Student: How does a binder grip a surface where small hydrophobic patches lie among charged side chains, many of them arginines? That is the problem posed by this site on the GTP-dependent dephospho-CoA kinase of Hyperthermus butylicus.

The target sequence is: MYHLFHSRLCLPQGLRSLLAQRMPAAKLLPNDSAVAAYARHRRVVAVGDRVSETLIRHGVKPWVMVFDCVEARRDKTCPSIPEGYAILRTRNERSTVEPGAVEVIRKALRQGHTVVRVDGEEDLLALPALLYGDVGSVVLYGLPGKGVVAAAVNREAKLLAMRVLEFFEPC

The starting minibinder is: NEEDEEDNAELAELIARYRAGDEEAKEEIKRVLRRESRRQEASLLAQGLTKRQIARMFRKLEAVILDEDPDEDQ

Computed backbone of the complex, before any changes:
């Protein structure tokens, strides 16, 4: 095996609730003010439309934002992209982690001040963000039924993210 | 706790040195991950993993941290 993400990985049917229980979560953030306050003094990788929008509305500029929002939808609010941010684009199908999306995440993490626009679904890309993120940064992401959680990027979070990925299958 | 904070600070420093071209840091990163593997072994076995699965998982983690392929035996 040449690279951990050399082929597309699929979350097996019926395992979403188990995955949610196993995801790294150092802190649950109960509201938008808490999200913004937590993020203000940290290097943040934001995964998801809502958390990204919350940060931007509160004047917090993440190191990286990853979201799939389509501005053509008339009743949806997409995060504003701060001036000077690079924009990278990738596909990531529902319930997958695609090799191409992982490579774009790695590039975004290395350069910073970058938006990754995802055609498809971005929520599982929190996993490569944890694996490849710099120790000392934080990943903010949503967990269904729990809200926004913060995971400090450290050796424990990387180990847990690897454990979660072991449930995935090549597809 | 304090040991976890120290271990994470050590790892962060080693990764920064490695990315700056200090090849000695590569061997120190491997040592840190072997230490972590030994610390986690009992817990991971209790969770149902085999020793082989644990070793494979830590080889993959090492490759991710070093930004290398996990196995190139061929």
């Amino acid at each position: 095996m040449y690279h951990l993400f050399h082929s597309r990985l699929c979350l097996p049917q019926g395992l979403r609730s188990l995955l949610a229980q196993r995801m790294p979560a150092a802190k649950l953030l109960p509201n938008d003010s808490a999200v913004a306050a937590y993020a203000r003094h940290r290097r943040v990788v934001a995964v998801g439309d809502r958390v990204s929008e919350t940060l931007i509305r509160h004047g917090v500029k993440p190191w990286v934002m990853v979201f799939d929002c389509v501005e053509a939808r008339r009743d949806k609010t997409c995060p504003s992209i701060p001036e000077g941010y690079a924009i990278l684009r990738t596909r990531n199908e529902r319930s997958t982690v695609e090799p191409g999306a992982v490579e774009v995440i790695r590039k975004a993490l290395r350069q910073g001040h970058t938006v990754v626009r995802v055609d498809g679904e971005e929520d599982l890309l929190a996993l490569p963000a944890l694996l490849y993120g710099d120790v000392g940064s934080v990943v903010l992401y949503g967990l269904p039924g729990k809200g926004v959680v913060a995971a400090a990027v450290n050796r424990e979070a990387k180990l847990l993210a690897m454990r979660v990925l072991e449930f995935f299958e090549p597809c | 706790n304090e040991e976890d904070e120290e271990d994470n600070a050590e790892l962060a420093e080693l990764i920064a040195r490695y990315r700056a071209g200090d090849e000695e840091a590569k061997e120190e990163i491997k040592r840190v991950l072997r230490r972590e593997s030994r610390r986690q072994e009992a817990s991971l076995l209790a969770q149902g993993l085999t020793k082989r699965q644990i070793a494979r998982m830590f080889r993959k983690l090492e490759a991710v941290i070093l930004d290398e392929d996990p196995d190139e035996d061929q």

Tutor: It has to cover those patches while leaving nearby charges with partners or water. Every structure and outcome we discuss comes from computational prediction, not measurement.

Student: The first trial is Glu68→Thr, at a binder loop position with no stable target contact. If built, would it beat the starting design, our baseline?

Tutor: Probably not; it is predicted to fall slightly short. Thr68 makes a backbone hydrogen bond to target Arg110, but binder Asp67 loses its salt bridge to target Arg106, which may outweigh that gain.

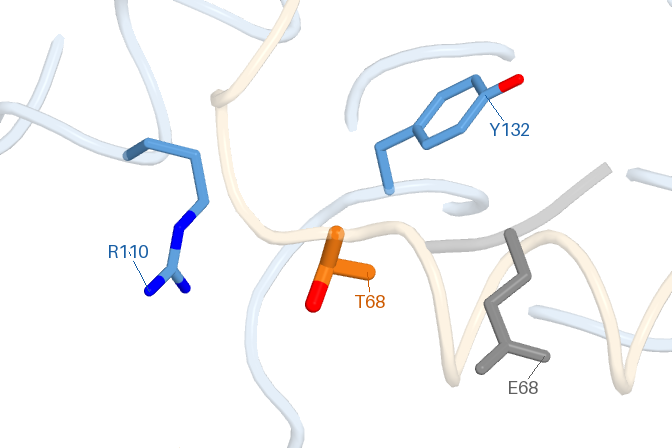
Glu68→Thr, with the old side chain in gray, the new one in orange, and target Arg110 and Tyr132 in blue. Here and below, any dashes link polar atoms that lie close in one sampled model; the text counts only contacts that most of the models share.

Student: In the binder's first helix, Asp4 pairs with target Arg155, and Asn8 hydrogen-bonds to target Arg155 and Glu156. In its second, Leu44 rests on target Arg163. How would you classify Asp4→Ser/Asn8→Asp/Leu44→Phe?

Tutor: As affinity-reducing, by prediction. The salt bridge moves from position 4 to Asp8, while Phe44 only grazes target Leu159. Lost packing may matter, but no single substitution can be blamed.

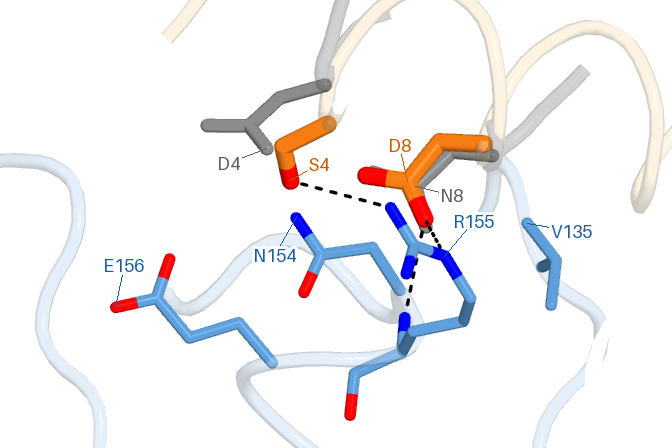
Asn8→Asp and Asp4→Ser beside target Asn154, Arg155 and Glu156.

Student: Should I expect Asp4→Ser/Glu10→Arg/Met57→Leu to boost binding? Asp4 has that salt bridge, Glu10 has no regular partner, and Met57, in the third helix, covers target Leu159, Met162 and Arg163.

Tutor: No, expect no change. Leu57 covers the same residues, so it seems an adequate hydrophobic replacement. Ser4 gives up the bridge but hydrogen-bonds to target Glu156, and Arg10 stays unengaged.

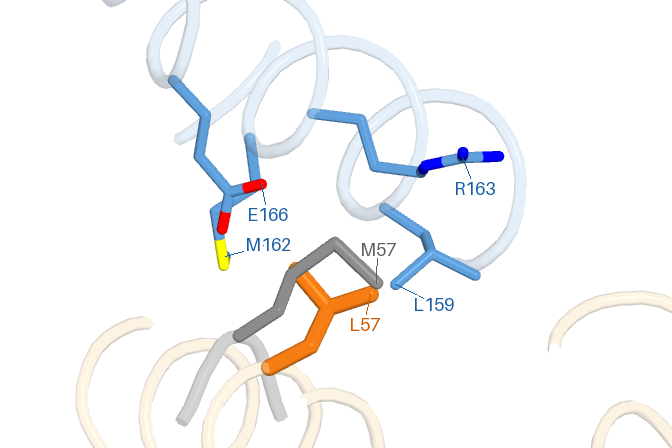
Met57→Leu beside target Leu159, Met162 and Arg163.

Student: Would Asn8→Asp alone help, given the amide's hydrogen bonds to target Arg155 and Glu156?

Tutor: No, it is expected to hinder engagement here. Asp8 forms a salt bridge with Arg155 but loses the bond to Glu156. Binder Gln40 and Met57 also come off target Leu159, which may contribute.

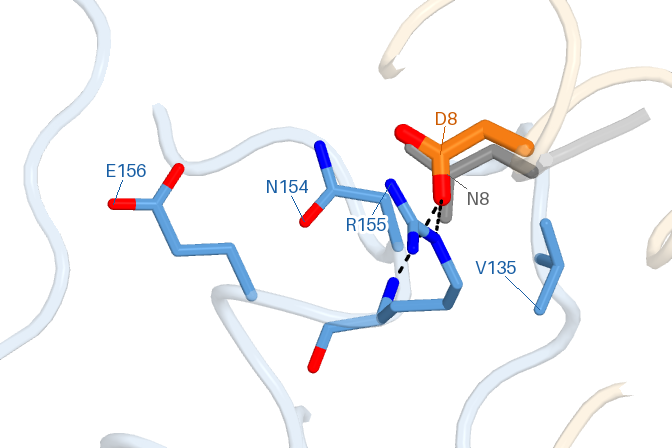
Asn8→Asp near target Val135, Asn154, Arg155 and Glu156.

Student: Binder Gln47 hydrogen-bonds to target Arg163, Phe58 lies against target Leu159, and Lys60 meets target Leu4, Met162 and Glu166. What is the impact of Gln47→Glu/Phe58→Trp/Lys60→Arg?

Tutor: Negative, the prediction suggests. Glu47 forms salt bridges with target Arg22 and Arg163, while Trp58 and Arg60 keep the old partners. These contacts don't explain the decline.

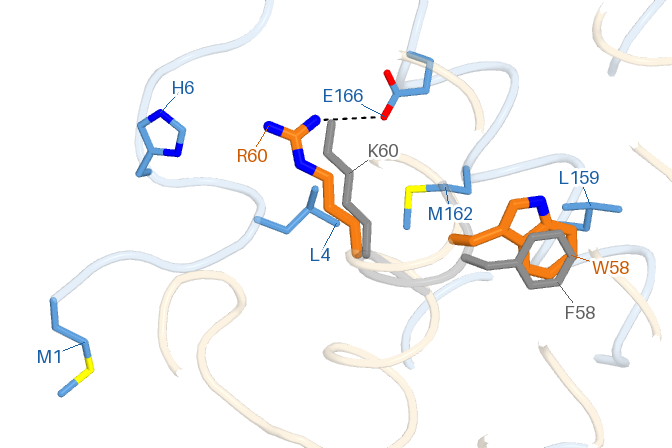
Lys60→Arg and Phe58→Trp with target Leu4, Leu159, Met162 and Glu166.

Student: Asp71, in the binder's tail, holds nothing steadily. Would an Asp71→Trp variant outdo the baseline?

Tutor: Probably not; they are predicted to be even. Trp71 settles against target Tyr2, His3 and His6, hydrogen-bonding to His3. Hydrogen bonds lost from the binder's first helix may offset this.

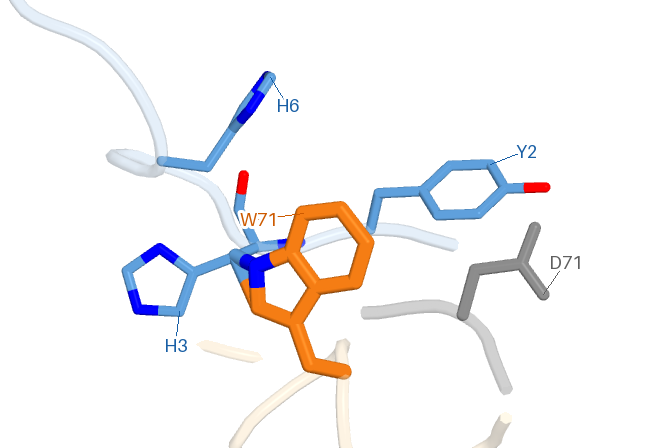
Asp71→Trp with target Tyr2, His3 and His6.

Student: Where does Asp7→Tyr/Arg19→His/Asp69→Phe fall? Asp7 and Arg19 form salt bridges with target Arg155 and Asp134, respectively, and Asp69 touches target Tyr2.

Tutor: It is predicted to be strongly affinity-reducing. The binder cannot be placed reliably, so its new contacts are unknown. Removing both salt bridges is a plausible cause.

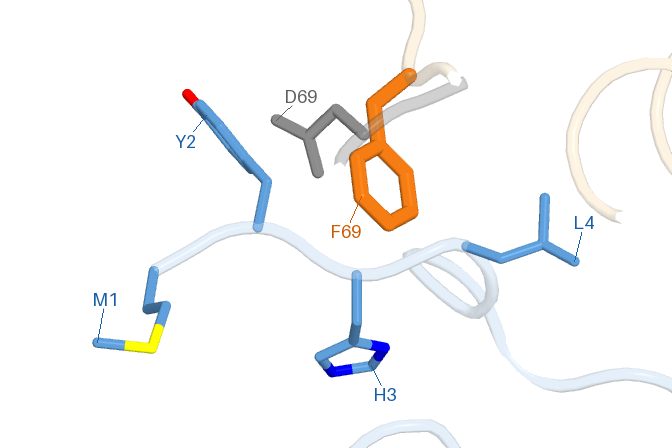
Asp69→Phe with target Met1, Tyr2, His3 and Leu4.

Student: Should Asp4→Arg/Ile15→Trp/Asp69→Tyr boost binding? Asp4 pairs with target Arg155, Ile15 brushes target Val135, and Asp69 touches target Tyr2.

Tutor: No, expect a steep decline, again with no trustworthy placement. Arg4 might repel target Arg155, or Trp15 might be too bulky, but this trial cannot separate the effects.

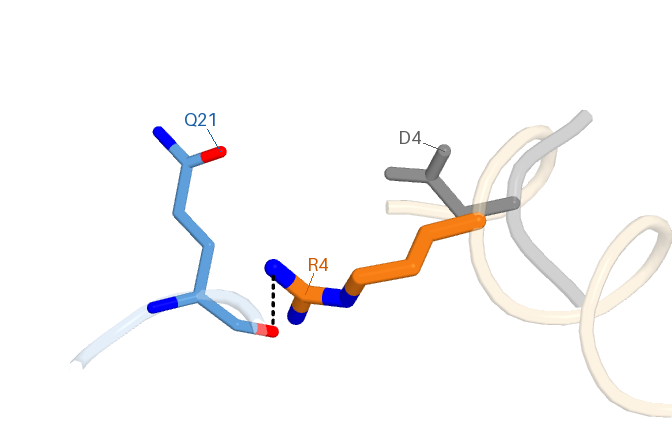
Asp4→Arg with target Gln21.

Student: In the binder's second helix, Glu36 pairs with target Arg155 and Leu44 leans on target Arg163. Glu72, in its tail, has no lasting contact. Would Glu36→Asp/Leu44→Phe/Glu72→Ala help?

Tutor: Yes, it is predicted to help slightly, and all three enter the baseline. Asp36 keeps the salt bridge, while Phe44 skims target Leu159 and Arg163. Binder Ile15 and Leu61 now sit against target Val135 and Leu159, respectively, so a small shift in seating may be responsible.

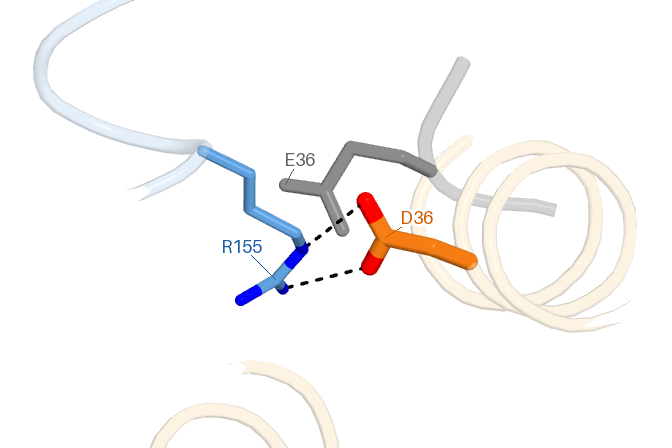
Glu36→Asp beside target Arg155.

Student: Ile15, in the binder's first helix, now lies against target Asp134 and Val135. How would you describe the impact of Ile15→Asn?

Tutor: Positive, as modelled, and it joins the baseline. Asn15 keeps both contacts and adds a hydrogen bond to the backbone of Val135. The amide probably satisfies a polar group that isoleucine can only cover.

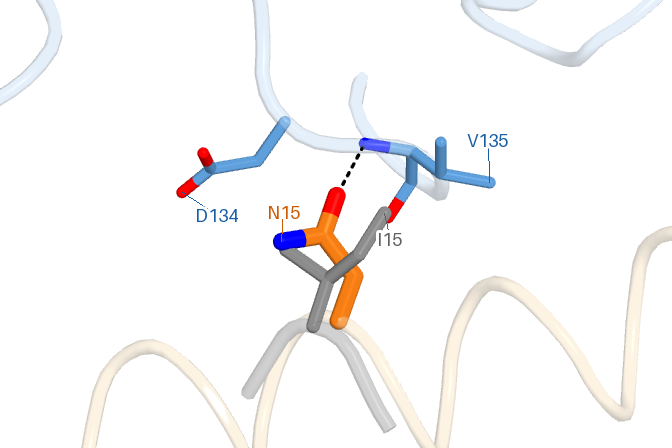
Ile15→Asn beside target Asp134 and Val135.

Student: On this baseline, binder Asn8 touches target Asn154 and hydrogen-bonds to target Glu156 and the Arg155 backbone. Would Asn8→Asp come out ahead here?

Tutor: Probably not; the prediction is a tie. Asp8 again exchanges the Glu156 bond for a salt bridge to Arg155. That exchange accompanies a decline in the starting design, so its cost seems to depend on context.

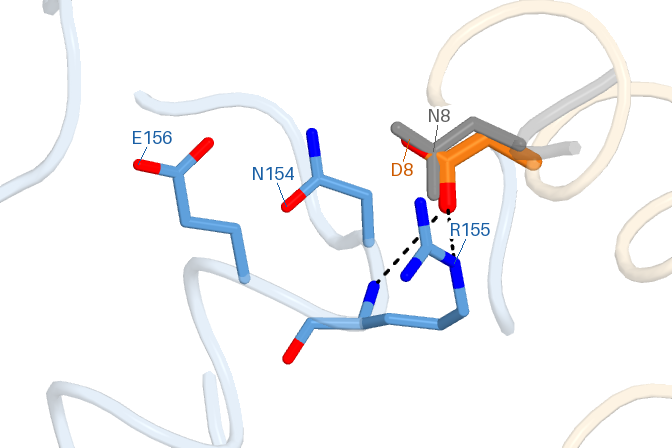
Asn8→Asp beside target Asn154, Arg155 and Glu156.

Student: How would you classify Asp67→Trp, which replaces a loop residue paired with target Arg106 and Arg110?

Tutor: Neutral for predicted affinity. Both salt bridges go, but Trp67 lies against Arg110. That packing, along with new contacts from binder Lys60 to target Met1 and Tyr2, may compensate.

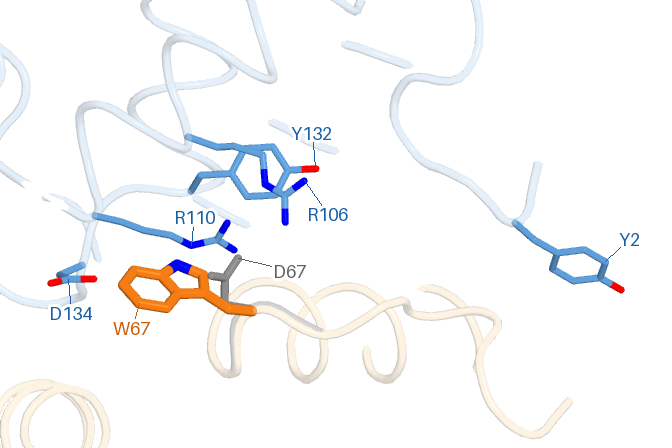
Asp67→Trp with target Tyr2, Arg106 and Arg110.

Student: Binder Gln47 still hydrogen-bonds to target Arg163. Should I expect a boost from Gln47→Glu alone?

Tutor: No, expect about the same binding. Glu47 makes a salt bridge with that arginine, but the attraction may only repay the cost of stripping water from the charges.

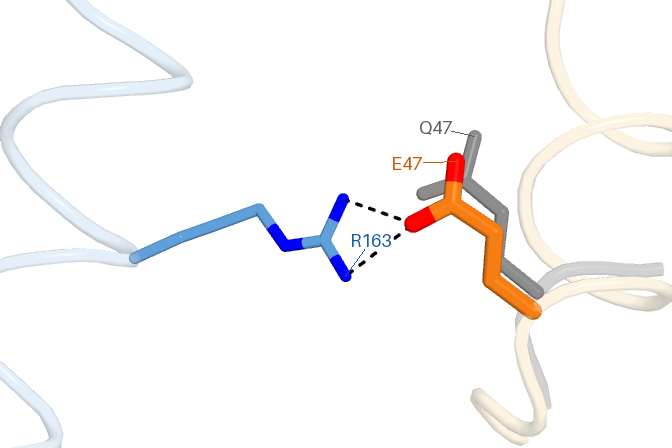
Gln47→Glu beside target Arg163.

Student: Would Met57→Leu/Leu61→Met/Asp69→Pro aid engagement? Met57 covers target Leu159 and Arg163, Leu61 sits among target Lys158, Leu159 and Met162, and Asp69 just reaches target Tyr2.

Tutor: No, it is predicted to hinder it. Leu57 adds target Met162, Met61 adds target Arg155, and Pro69 rests on Tyr2, yet binder Asn15 loses its packing against target Val135. Methionine's flexibility or proline's rigidity might also carry a cost.

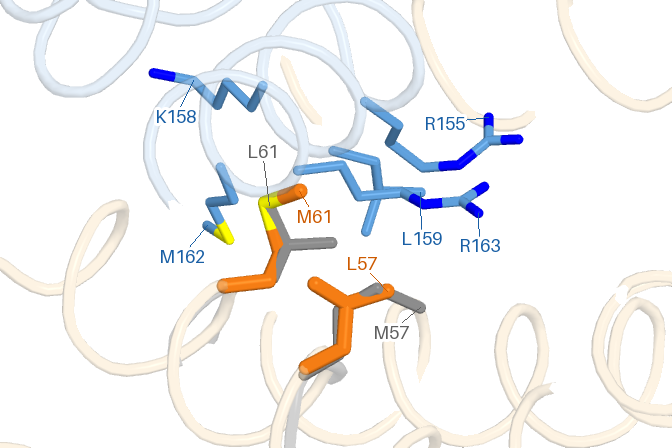
Leu61→Met and Met57→Leu with target Lys158, Leu159, Met162 and Arg163.

Student: What is the effect of Asn15→Met, replacing the amide that touches target Asp134 and bonds to the backbone of target Val135?

Tutor: Negative, according to the prediction. Met15 touches both residues but loses the hydrogen bond. Since isoleucine also trails asparagine, that bond is the likely advantage.

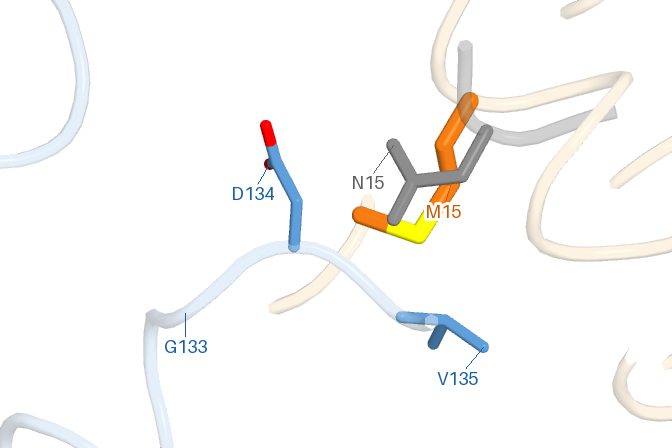
Asn15→Met beside target Gly133, Asp134 and Val135.

Student: Binder Asn8 still meets target Asn154, Arg155 and Glu156, and Phe58 rests on target Leu159. If built, would Asn8→Asp/Phe58→Tyr beat the baseline?

Tutor: Most likely, by a slight predicted margin, and both are carried forward. Asp8 pairs with Arg155, and Tyr58 stays on Leu159. Asn8→Asp alone is neutral on the same baseline, which points to tyrosine or the combination, though no new contact explains a benefit from the hydroxyl.

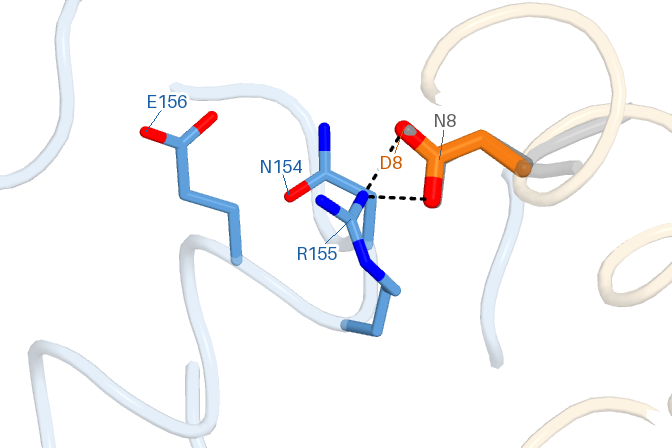
Asn8→Asp with target Asn154, Arg155 and Glu156.

Student: How would you class Arg56→Lys, at a third-helix position with no consistent target partner?

Tutor: Neutral, as computed. Lys56 has no partner either and keeps the charge, so the target probably sees little difference.

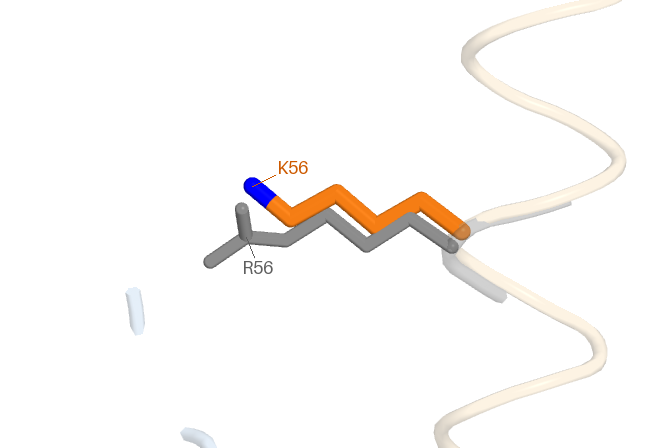
Arg56→Lys, with no target residue near enough to draw.

Student: Binder Asp4 lies against target Arg155 in a salt bridge. Should Asp4→Glu strengthen binding?

Tutor: No, expect no change. Glu4 keeps both the packing and the bridge, suggesting that either length of acid can reach.

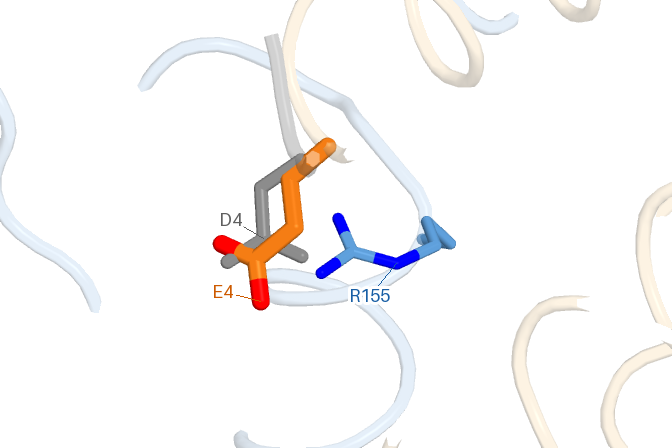
Asp4→Glu beside target Arg155.

Student: Asp69, in the binder's tail, now touches target His3. Would Asp69→Asn help?

Tutor: No, predicted engagement seems unaffected. Asn69 touches target Met1 instead, consistent with a tail that can settle in several ways.

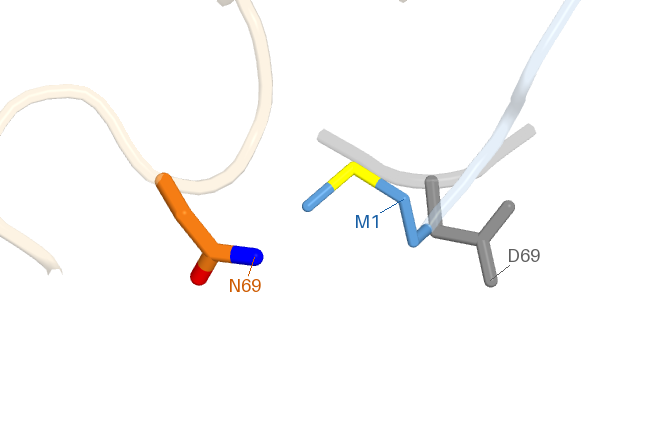
Asp69→Asn with target Met1.

Student: Which design comes out best overall?

Tutor: The one carrying Asn8→Asp/Ile15→Asn/Glu36→Asp/Leu44→Phe/Phe58→Tyr/Glu72→Ala. It is predicted to bind far better than the start, with a confidently modelled interface.

Its sequence is: NEEDEEDDAELAELNARYRAGDEEAKEEIKRVLRRDSRRQEASFLAQGLTKRQIARMYRKLEAVILDEDPDADQ

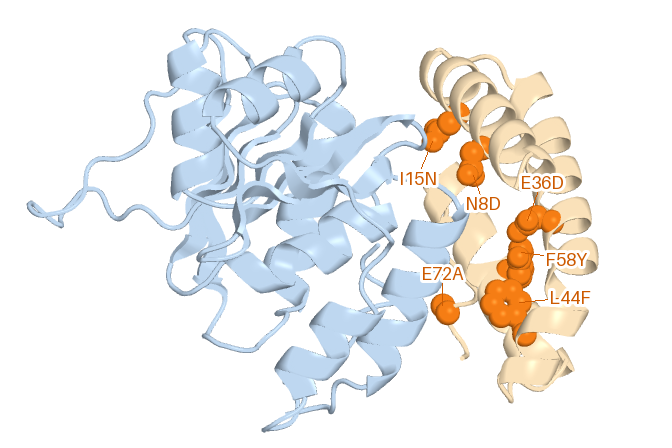
The final complex, with the target in pale blue, the binder in pale orange, and side chains that differ from the start as orange spheres.

Student: So what does this target want from a binder?

Tutor: The predictions favor an amide at binder position 15 that can hydrogen-bond to the backbone of target Val135. That is the clearest gain from a single substitution. The best design also surrounds target Arg155 with acids at binder positions 4, 8 and 36, although the acid at 8 brings no gain alone, and it pairs binder Arg19 with target Asp134.

The binder's third helix supplies most of the hydrophobic cover. Its Met57, Leu61 and aromatic residue at 58 gather around target Leu159, while its Val64 covers target Leu131 and Tyr132. At the edges, binder position 47 accepts an amide or an acid facing target Arg163, and position 67 accepts an acid or tryptophan facing target Arg110.

The predictions argue against hydrophobic side chains at binder position 15, and against combinations that replace the first helix's salt bridges with bulky or repelling residues. They also give little reason to add a salt bridge or a large aromatic in the tail merely to make another contact.